# Minibinder replacements against a C40 family peptidase

The target is a C40 family peptidase from Limnohabitans radicicola.

Target sequence: MKVTADDVVRTARSWLGTPYHHQGRLKGVGVDCAGLLVGVAQELGLSDFDVMGYTMRPDGESLRRHCDMQMKSITREELAAGDVLLFTFDAHPGHLGILSTPEHLIHAYLPRRKVVEHGMDAWWWAQAAGFYRFPGVH

Starting binder: MSIEDLLDELEDLIGDNDELANVLMRLQMLVYYGSSSKSAYEKLLREVRRKIREARRRARSGSDERAIEVYEIMIEVLERALYYR

Co-folded model of the target and the binder:
């Protein structure tokens, strides 16, 4: 079955409002930034996107290695709605989100205690450290 | 009030201000996810101190006053994390 970028965005939006929980993977109950990606992939039948003990790490290099292993690395020019952004803050924690429009991000966002969608500003773009596409998305 | 209580208060105070939310996320990630690096805390503390100085110079609106209040609490959290734990 062919999964489109629109399918990814629609699925990600269905997680809006899911409360933030560290290592959470359960829609409507609790999710963290990696858990949102796992959940969206599972709902779309992209089950090769694996939950093999993946956990959020304090450093962005570890998170990048997981993304590199499980998704297609793409360029900023290739980046489109439905794709994944990896962010790094202060060289320690990494963070993940899904681009819902060319300028909007869906992510589990701790300051708001839930999955939210908001506009990307210059600050968020400056924190972007990697760009990825789910395997099997067209 | 505990560090956790102060962070909960900050979540309420930031309202819909995205700049404050972004800084709060950085603070929360240091506190909750366990970087023990004093240098990371010191770097963020210097940045927050710069931001509060800028906000105080501009303090001509309620938005600036709210930002100052938020940054004051963030400084308290950072100082506790540096000097008491």
């Amino acid at each position: 079955m062919k999964v489109t970028a629109d399918d990814v965005v629609r699925t990600a939006r269905s997680w809006l409002g899911t409360p933030y929980h560290h290592q959470g993977r359960l829609k409507g109950v609790g999710v963290d930034c990696a858990g949102l990606l796992v959940g969206v992939a599972q709902e779309l039948g992209l089950s090769d996107f694996d939950v093999m003990g993946y956990t959020m790490r304090p450093d962005g290099e570890s998170l990048r290695r997981h993304c590199d292993m499980q998704m297609k690395s793409i360029t900023r020019e290739e980046l489109a709605a439905g794709d994944v952004l990896l962010f790094t803050f202060d060289a320690h924690p990494g963070h993940l989100g899904i681009l819902s429009t060319p300028e909007h991000l869906i992510h589990a966002y701790l300051p708001r205690r839930k999955v939210v969608e908001h506009g990307m500003d210059a600050w968020w773009w400056a924190q972007a450290a990697g760009f990825y596409r789910f395997p099997g998305v067209h | 009030m505990s560090i956790e209580d102060l962070l909960d208060e900050l979540e309420d105070l930031i309202g819909d201000n995205d700049e404050l939310a972004n800084v709060l996320m950085r603070l929360q990630m240091l506190v909750y996810y366990g970087s023990s690096s004093k240098s990371a805390y010191e770097k963020l503390l210097r940045e927050v101190r710069r931001k509060i100085r800028e906000a105080r110079r501009r303090a001509r609106s309620g938005s600036d006053e709210r930002a100052i209040e938020v940054y004051e609490i963030m400084i308290e959290v950072l100082e506790r994390a540096l000097y008491y734990r």

All structures and binding changes here are computed predictions, not measurements.

## Asn17Ile + Tyr33Val

The binder's loop residue Asn17 grazes target Arg112. Its Tyr33, on helix 2, hydrogen-bonds to target Tyr20 and His22 and rests against His22 and Met56. The mutant's predicted interaction is far weaker than that of the starting design, which remains the parent. No reliable pose emerges. Losing the tyrosine's hydrogen bonds is a plausible cause, though Ile17 may contribute.

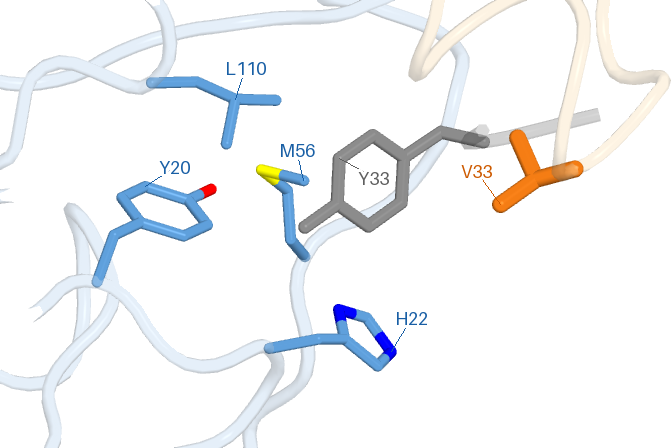
Tyr33Val overlaid on the parent's pose, with the old side chain gray, the new one orange, and target Tyr20, His22 and Met56 blue. Only one of the repeated predictions is pictured each time, with dashes for its possible hydrogen bonds; the description keeps to bonds found in a majority of the models.

## Asn22Gly

Binder Asn22, on helix 2, hydrogen-bonds to target Tyr109 and Trp124 and lies against Trp123 and Trp124. Following the replacement, predicted binding is greatly reduced. The binder cannot be placed with confidence, probably because glycine removes these side-chain contacts and loosens the helix.

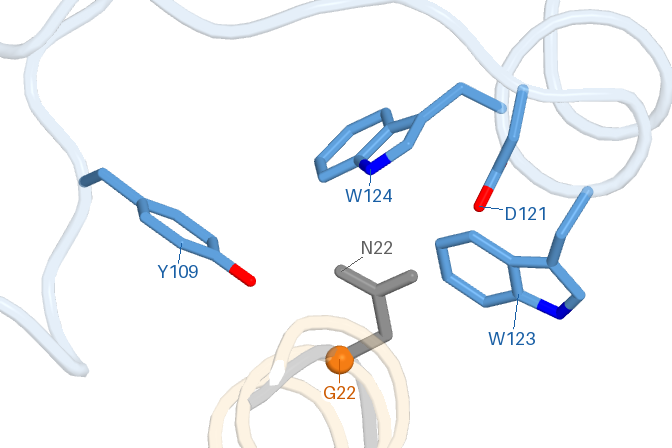
Asn22Gly overlaid on the parent's pose, near target Tyr109, Trp123 and Trp124.

## Asn22His

The same asparagine, beside target Tyr109 and the two tryptophans, becomes histidine. Versus the parent, this mutant is predicted to be much the stronger binder, and it becomes the new parent. The histidine keeps the Trp124 hydrogen bond and Trp123 contact, and bonds to target Asp121 instead of Tyr109. A polar ring seems to suit this aromatic and acidic patch, even though binder Asp18 now lies near the like-charged Asp121.

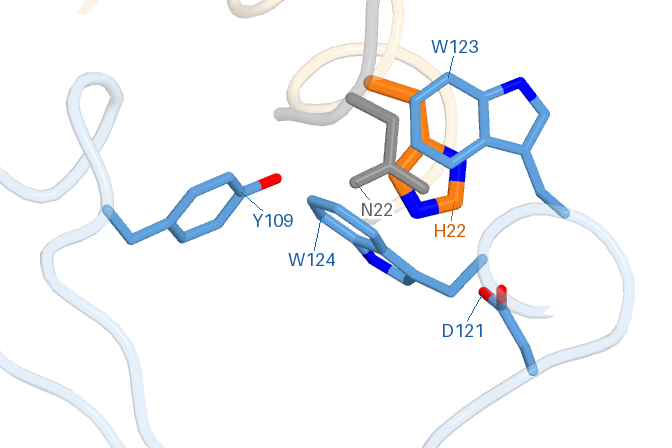
Asn22His with target Tyr109, Asp121, Trp123 and Trp124.

## Glu11Asp + Arg26Phe

Binder Glu11, on helix 1, forms a salt bridge with target Arg113. Binder Arg26, on helix 2, forms another with target Asp90 and leans on Trp123. The modelled interaction loses much of its strength against the parent. There is no dependable pose to inspect, but phenylalanine cannot pair with Asp90, which may add to any cost of shortening Glu11.

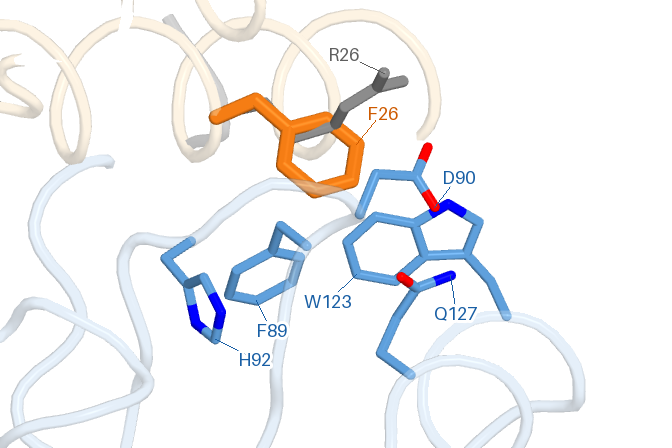
Arg26Phe with target Phe89, Asp90 and Trp123.

## Ile14Met

Ile14, on binder helix 1, only brushes target Pro111 and Arg112. With methionine here, computed binding is reduced. Met14 sits more fully against Pro111, so the contacts do not explain the loss.

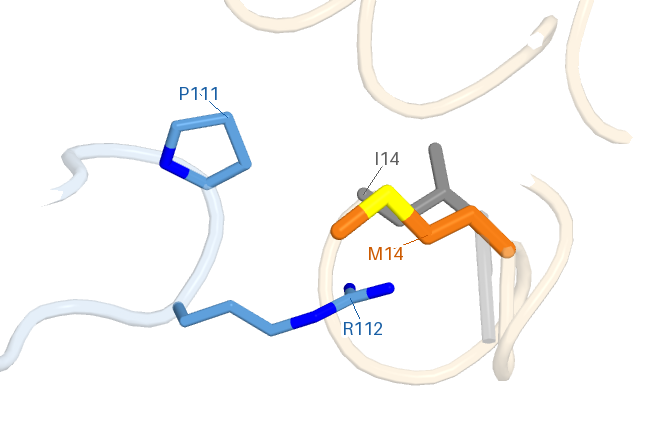
Ile14Met with target Pro111 and Arg112.

## Ile3Val + Met25Phe

Ile3, on binder helix 1, has no lasting target contact, while Met25, on helix 2, nestles among target Phe89, His95, Tyr109 and Pro111. This mutant is expected to bind more strongly than the parent, and both replacements are carried forward. Phe25 keeps the methionine's partners and adds target Leu110 and Trp124, and binder Gly34 gains a backbone hydrogen bond to target Arg57. Val3 still makes no steady contact. Better filling of an aromatic pocket is the likely reason, although neither replacement is tested alone.

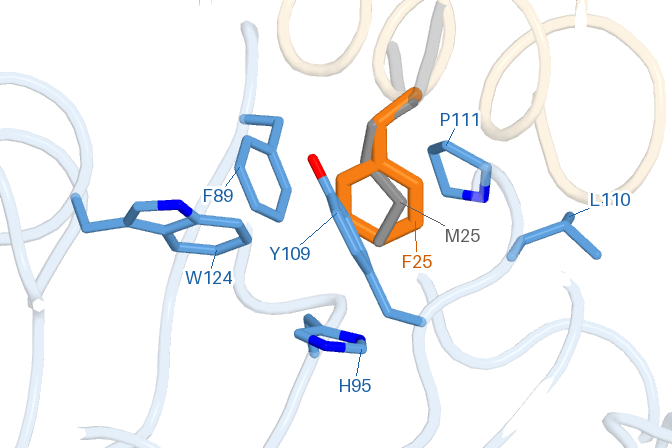
Met25Phe with target Phe89, His95, Tyr109, Leu110, Pro111 and Trp124.

## Phe25Leu + Gln28Tyr

Binder Phe25 occupies that pocket, and Gln28, a helical turn further on, touches target Leu110 and Pro111. The predicted interaction falls far below the parent's. Leu25 no longer reaches Leu110, Tyr28 loses Pro111, and binder His22 gives up its hydrogen bond to target Trp124. A smaller pocket residue and a bulkier neighbor may together unseat the helix.

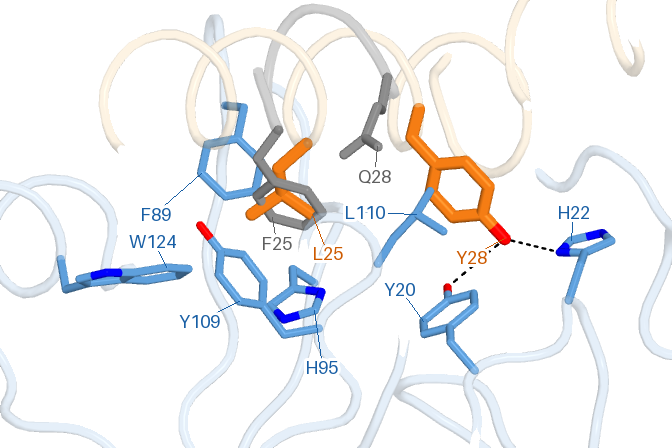
Phe25Leu + Gln28Tyr with target Phe89, His95, Tyr109, Leu110 and Trp124.

## Glu11Asp

Binder Glu11, which lies along target Arg113 and pairs with its charge, is now shortened on its own. Following this replacement, predicted binding is reduced. Asp11 keeps the salt bridge, but a second bridge to Arg113 shifts from binder Asp12 to Asp8. Binder Tyr32 and Gly34 also lose target Leu110 and Arg57, respectively, suggesting that the binder shifts to accommodate the shorter acid.

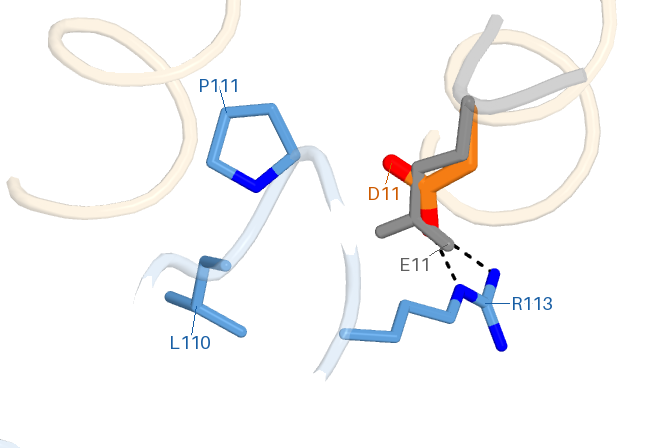
Glu11Asp with target Leu110, Pro111 and Arg113.

## Glu11Leu + Asn17Thr + Gly34Asn

Binder Glu11 pairs with target Arg113. In the binder's loops, Asn17 skims target Arg112 and Gly34 makes a backbone hydrogen bond to target Arg57. Versus the parent, the mutant is modelled as a far weaker binder. Leu11 touches target Pro111 and Arg113 without a salt bridge, and binder Leu24 loses Pro111. Thr17 changes little, while Asn34 lets go of Arg57. Either disturbed site could account for the drop.

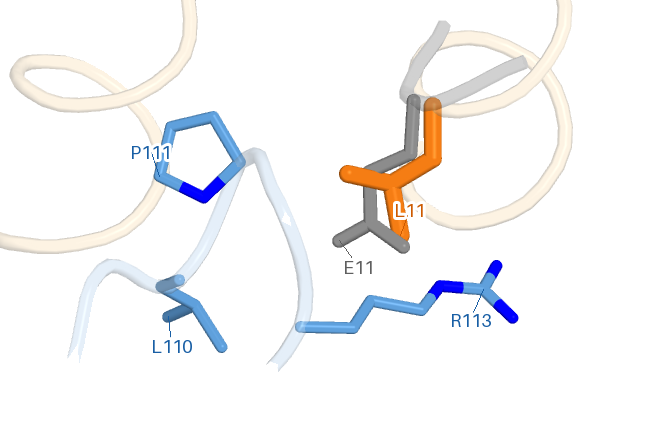
Glu11Leu with target Leu110, Pro111 and Arg113.

## His22Arg + Phe25Ile + Gln28Glu

Along binder helix 2, His22 contacts target Trp123 and Trp124, Phe25 fills the pocket, and Gln28 meets target Leu110 and Pro111. The computed interaction loses a great deal of strength. Arg22 gains a salt bridge to target Asp121 but lacks the Trp124 hydrogen bond. Ile25 loses target His95, Leu110 and Trp124, and Glu28 loses Pro111. The new charge pair apparently cannot offset the lost packing.

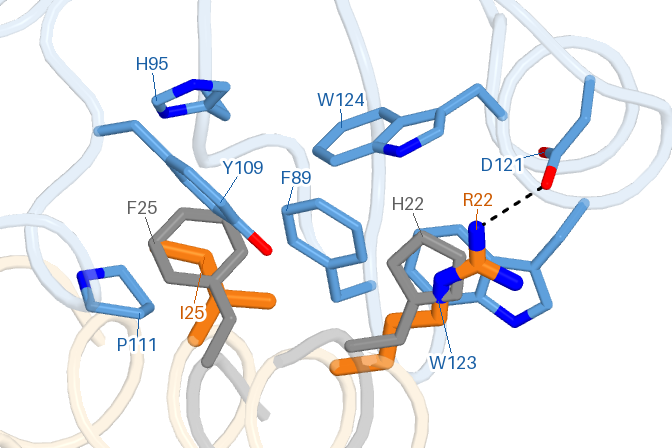
His22Arg + Phe25Ile with target Phe89, His95, Asp121, Trp123 and Trp124.

## Phe25Tyr + Tyr33Pro

Binder Phe25 sits in the pocket beside target His95, while binder Tyr33 hydrogen-bonds to target Tyr20, His22 and Arg57 and touches Pro58. After both replacements, predicted binding is sharply reduced. Tyr25 adds a hydrogen bond to His95 but loses target Trp124. Pro33 touches target Met56 and Arg57 and makes none of the old hydrogen bonds. Proline may also distort the helix, so the loss cannot be pinned on the new hydroxyl.

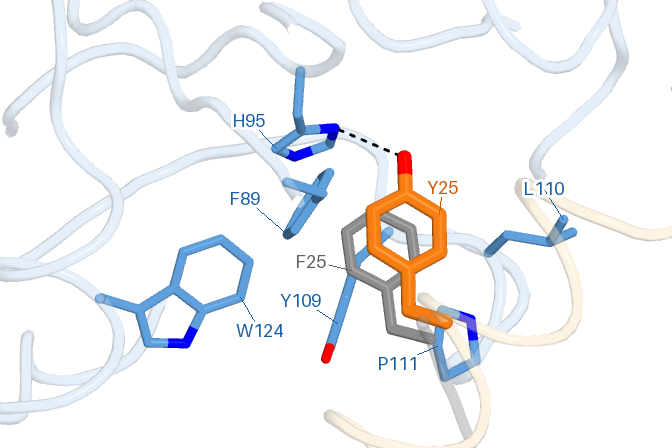
Phe25Tyr with target Phe89, His95, Tyr109 and Trp124.

## Glu11Ala + His22Tyr + Tyr84Ser

Binder Glu11 pairs with target Arg113, and binder His22 rests on target Trp123 and bonds to Trp124. Tyr84, in the binder's tail, has no stable target contact. The mutant is predicted to be the stronger binder and becomes the parent, with all three replacements. Tyr22 hydrogen-bonds to target Asp121 and lies against it and both tryptophans, and binder Tyr32 picks up target His22. Ala11 touches Arg113 without a salt bridge, and Ser84 stays off the interface. The larger ring at 22 plausibly helps, but its effect is not isolated.

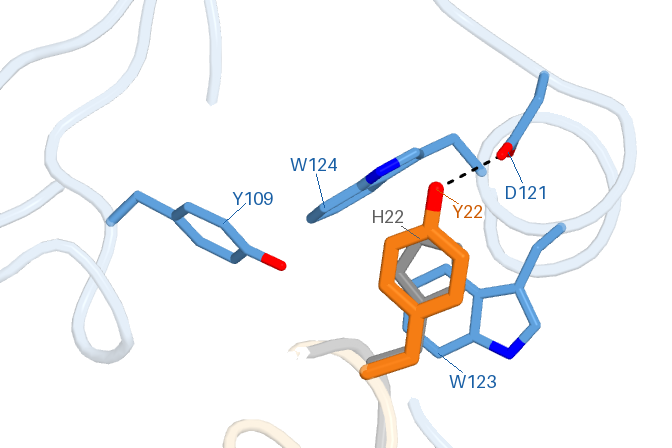
His22Tyr with target Tyr109, Asp121, Trp123 and Trp124.

## Tyr22His + Met29Gln

Binder Tyr22 spans target Asp121, Trp123 and Trp124, and Met29, also on helix 2, covers target Gly94. The modelled interaction loses strength against the parent. The restored histidine touches Trp123 and bonds to Trp124 but misses Asp121, while Gln29 only grazes target Gly94 and His95. This fits a preference for tyrosine at 22, though losing the methionine's packing could also explain it.

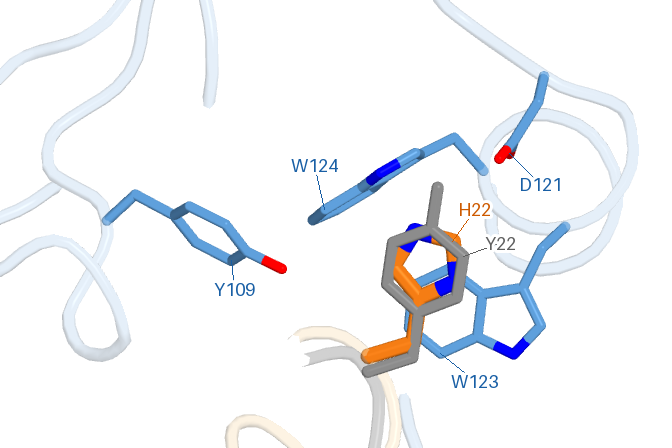
Tyr22His with target Tyr109, Asp121, Trp123 and Trp124.

## Ile14Arg + Tyr32Phe + Ala40Met

Binder Ile14 lightly touches target Pro111 and Arg112. Tyr32, on binder helix 2, lies against target His22 and Leu110, and Ala40, on helix 3, makes no regular target contact. Following these replacements, computed binding is greatly reduced. No trustworthy pose results, so the cause is unclear. One possibility is repulsion between Arg14 and target Arg112.

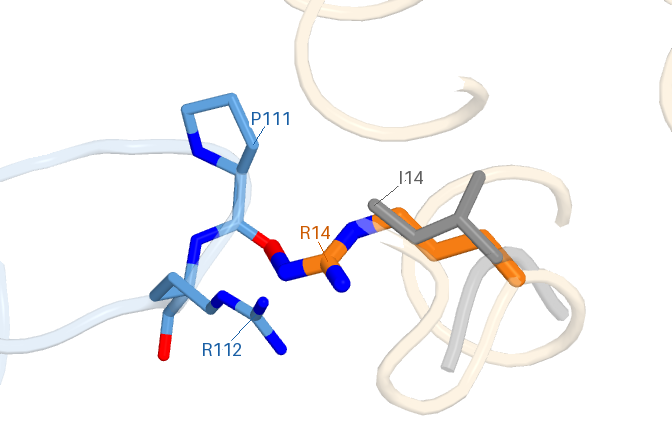
Ile14Arg with target Pro111 and Arg112.

## Ala11Leu

Binder Ala11 rests against target Arg113. Versus the parent, the leucine mutant is expected to bind far more weakly. Leu11 also reaches target Pro111, while binder Leu24 and Gln28 both lose contact with that proline. Leu24 loses it in the earlier Leu11 mutant too, suggesting that branched bulk here crowds helix 2 away from Pro111.

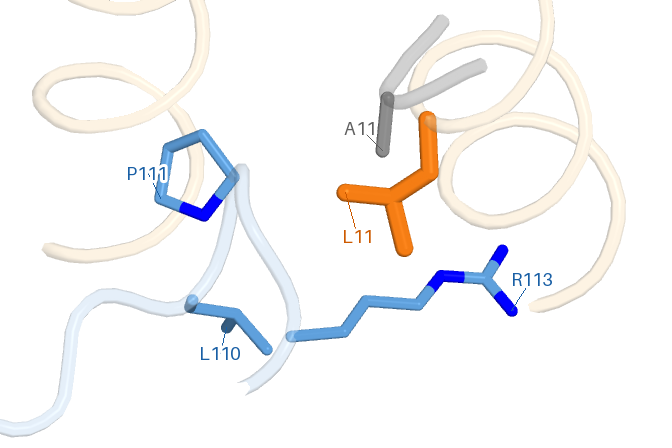
Ala11Leu with target Leu110, Pro111 and Arg113.

## Gly15Tyr + Tyr22Asp

The binder's loop residue Gly15 makes a backbone hydrogen bond to target Arg112, and its Tyr22 engages target Asp121 and both tryptophans. The predicted interaction is much weaker than the parent's. Tyr15 preserves the backbone bond. Asp22 bonds to target Tyr109 but leaves the tryptophans and sits close to Asp121, and binder Phe25 loses target Leu110. Charge repulsion and lost ring packing are likely causes, though Tyr15 may share the blame.

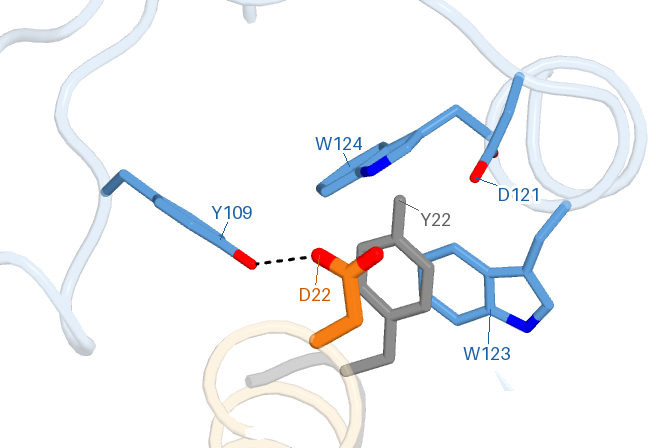
Tyr22Asp with target Tyr109, Asp121, Trp123 and Trp124.

## Ser37Asp

Ser37 lies in a binder loop with no persistent target contact. Following the replacement, predicted binding is essentially unaltered, and the parent is kept. Asp37 finds no partner either, which probably explains why the added charge matters so little.

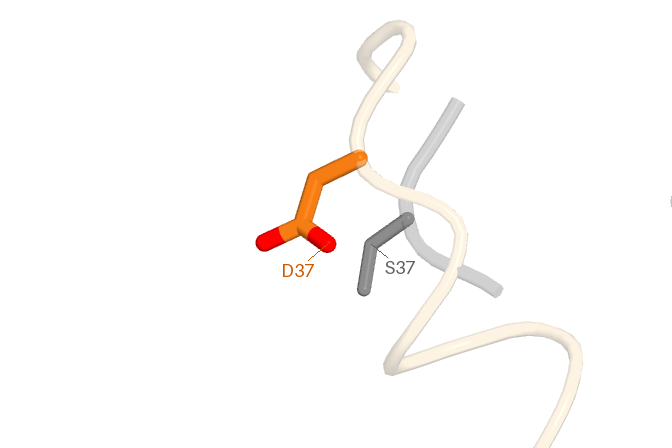
Ser37Asp, with no target residue near enough to draw.

## Tyr33Leu

Binder Tyr33 hydrogen-bonds to target Tyr20 and His22 and lies against His22 and Pro58. Versus the parent, this mutant is predicted to be the weaker binder. Leu33 touches only target Met56, suggesting that a plain hydrophobic side chain cannot stand in for the ring and its hydroxyl.

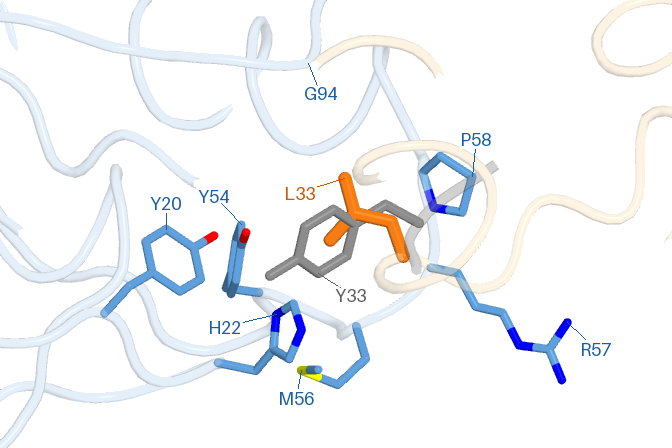
Tyr33Leu with target Tyr20, His22, Met56 and Pro58.

## The resulting design

The best design overall carries Ile3Val + Glu11Ala + Asn22Tyr + Met25Phe + Tyr84Ser. It is predicted to bind far better than the starting binder, with a confidently modelled interface.

Final binder: MSVEDLLDELADLIGDNDELAYVLFRLQMLVYYGSSSKSAYEKLLREVRRKIREARRRARSGSDERAIEVYEIMIEVLERALYSR

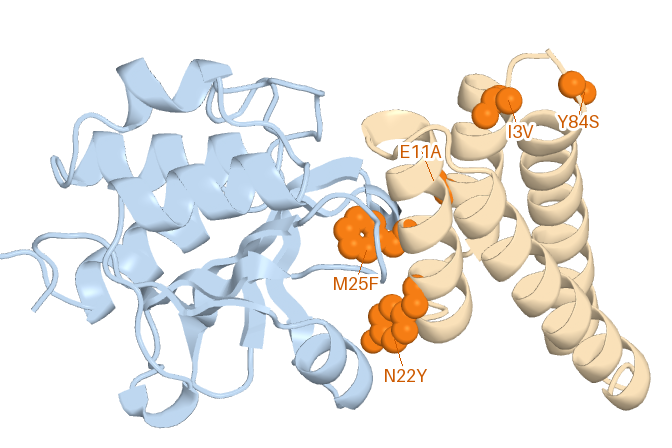
The final complex, with the target pale blue, the binder pale orange and side chains that differ from the start as orange spheres.

## What the predictions favor

Binder helix 2 carries most of the interface. At position 22, the predictions favor a hydrogen-bonding ring against target Asp121, Trp123 and Trp124: histidine beats asparagine, and tyrosine is probably better still. At 25 they favor phenylalanine in the pocket around target Phe89, His95 and Tyr109, although every comparison there includes other replacements. At 33 they favor tyrosine, bonded to target Tyr20 and His22.

The best design also keeps Arg26 paired with target Asp90, and Leu24, Gln28 and Tyr32 over the target's Leu110 and Pro111 patch. Binder Asp12, Gly15 and Asp18 hold target Arg112 and Arg113, and the salt bridge from position 11 appears dispensable.

Single replacements argue against leucine or aspartate at 11, methionine at 14, glycine at 22 and leucine at 33. Combined ones argue, less firmly, against charged residues at 22 and branched aliphatic residues at 25. The predictions favor added contacts that leave the existing packing of helix 2 intact.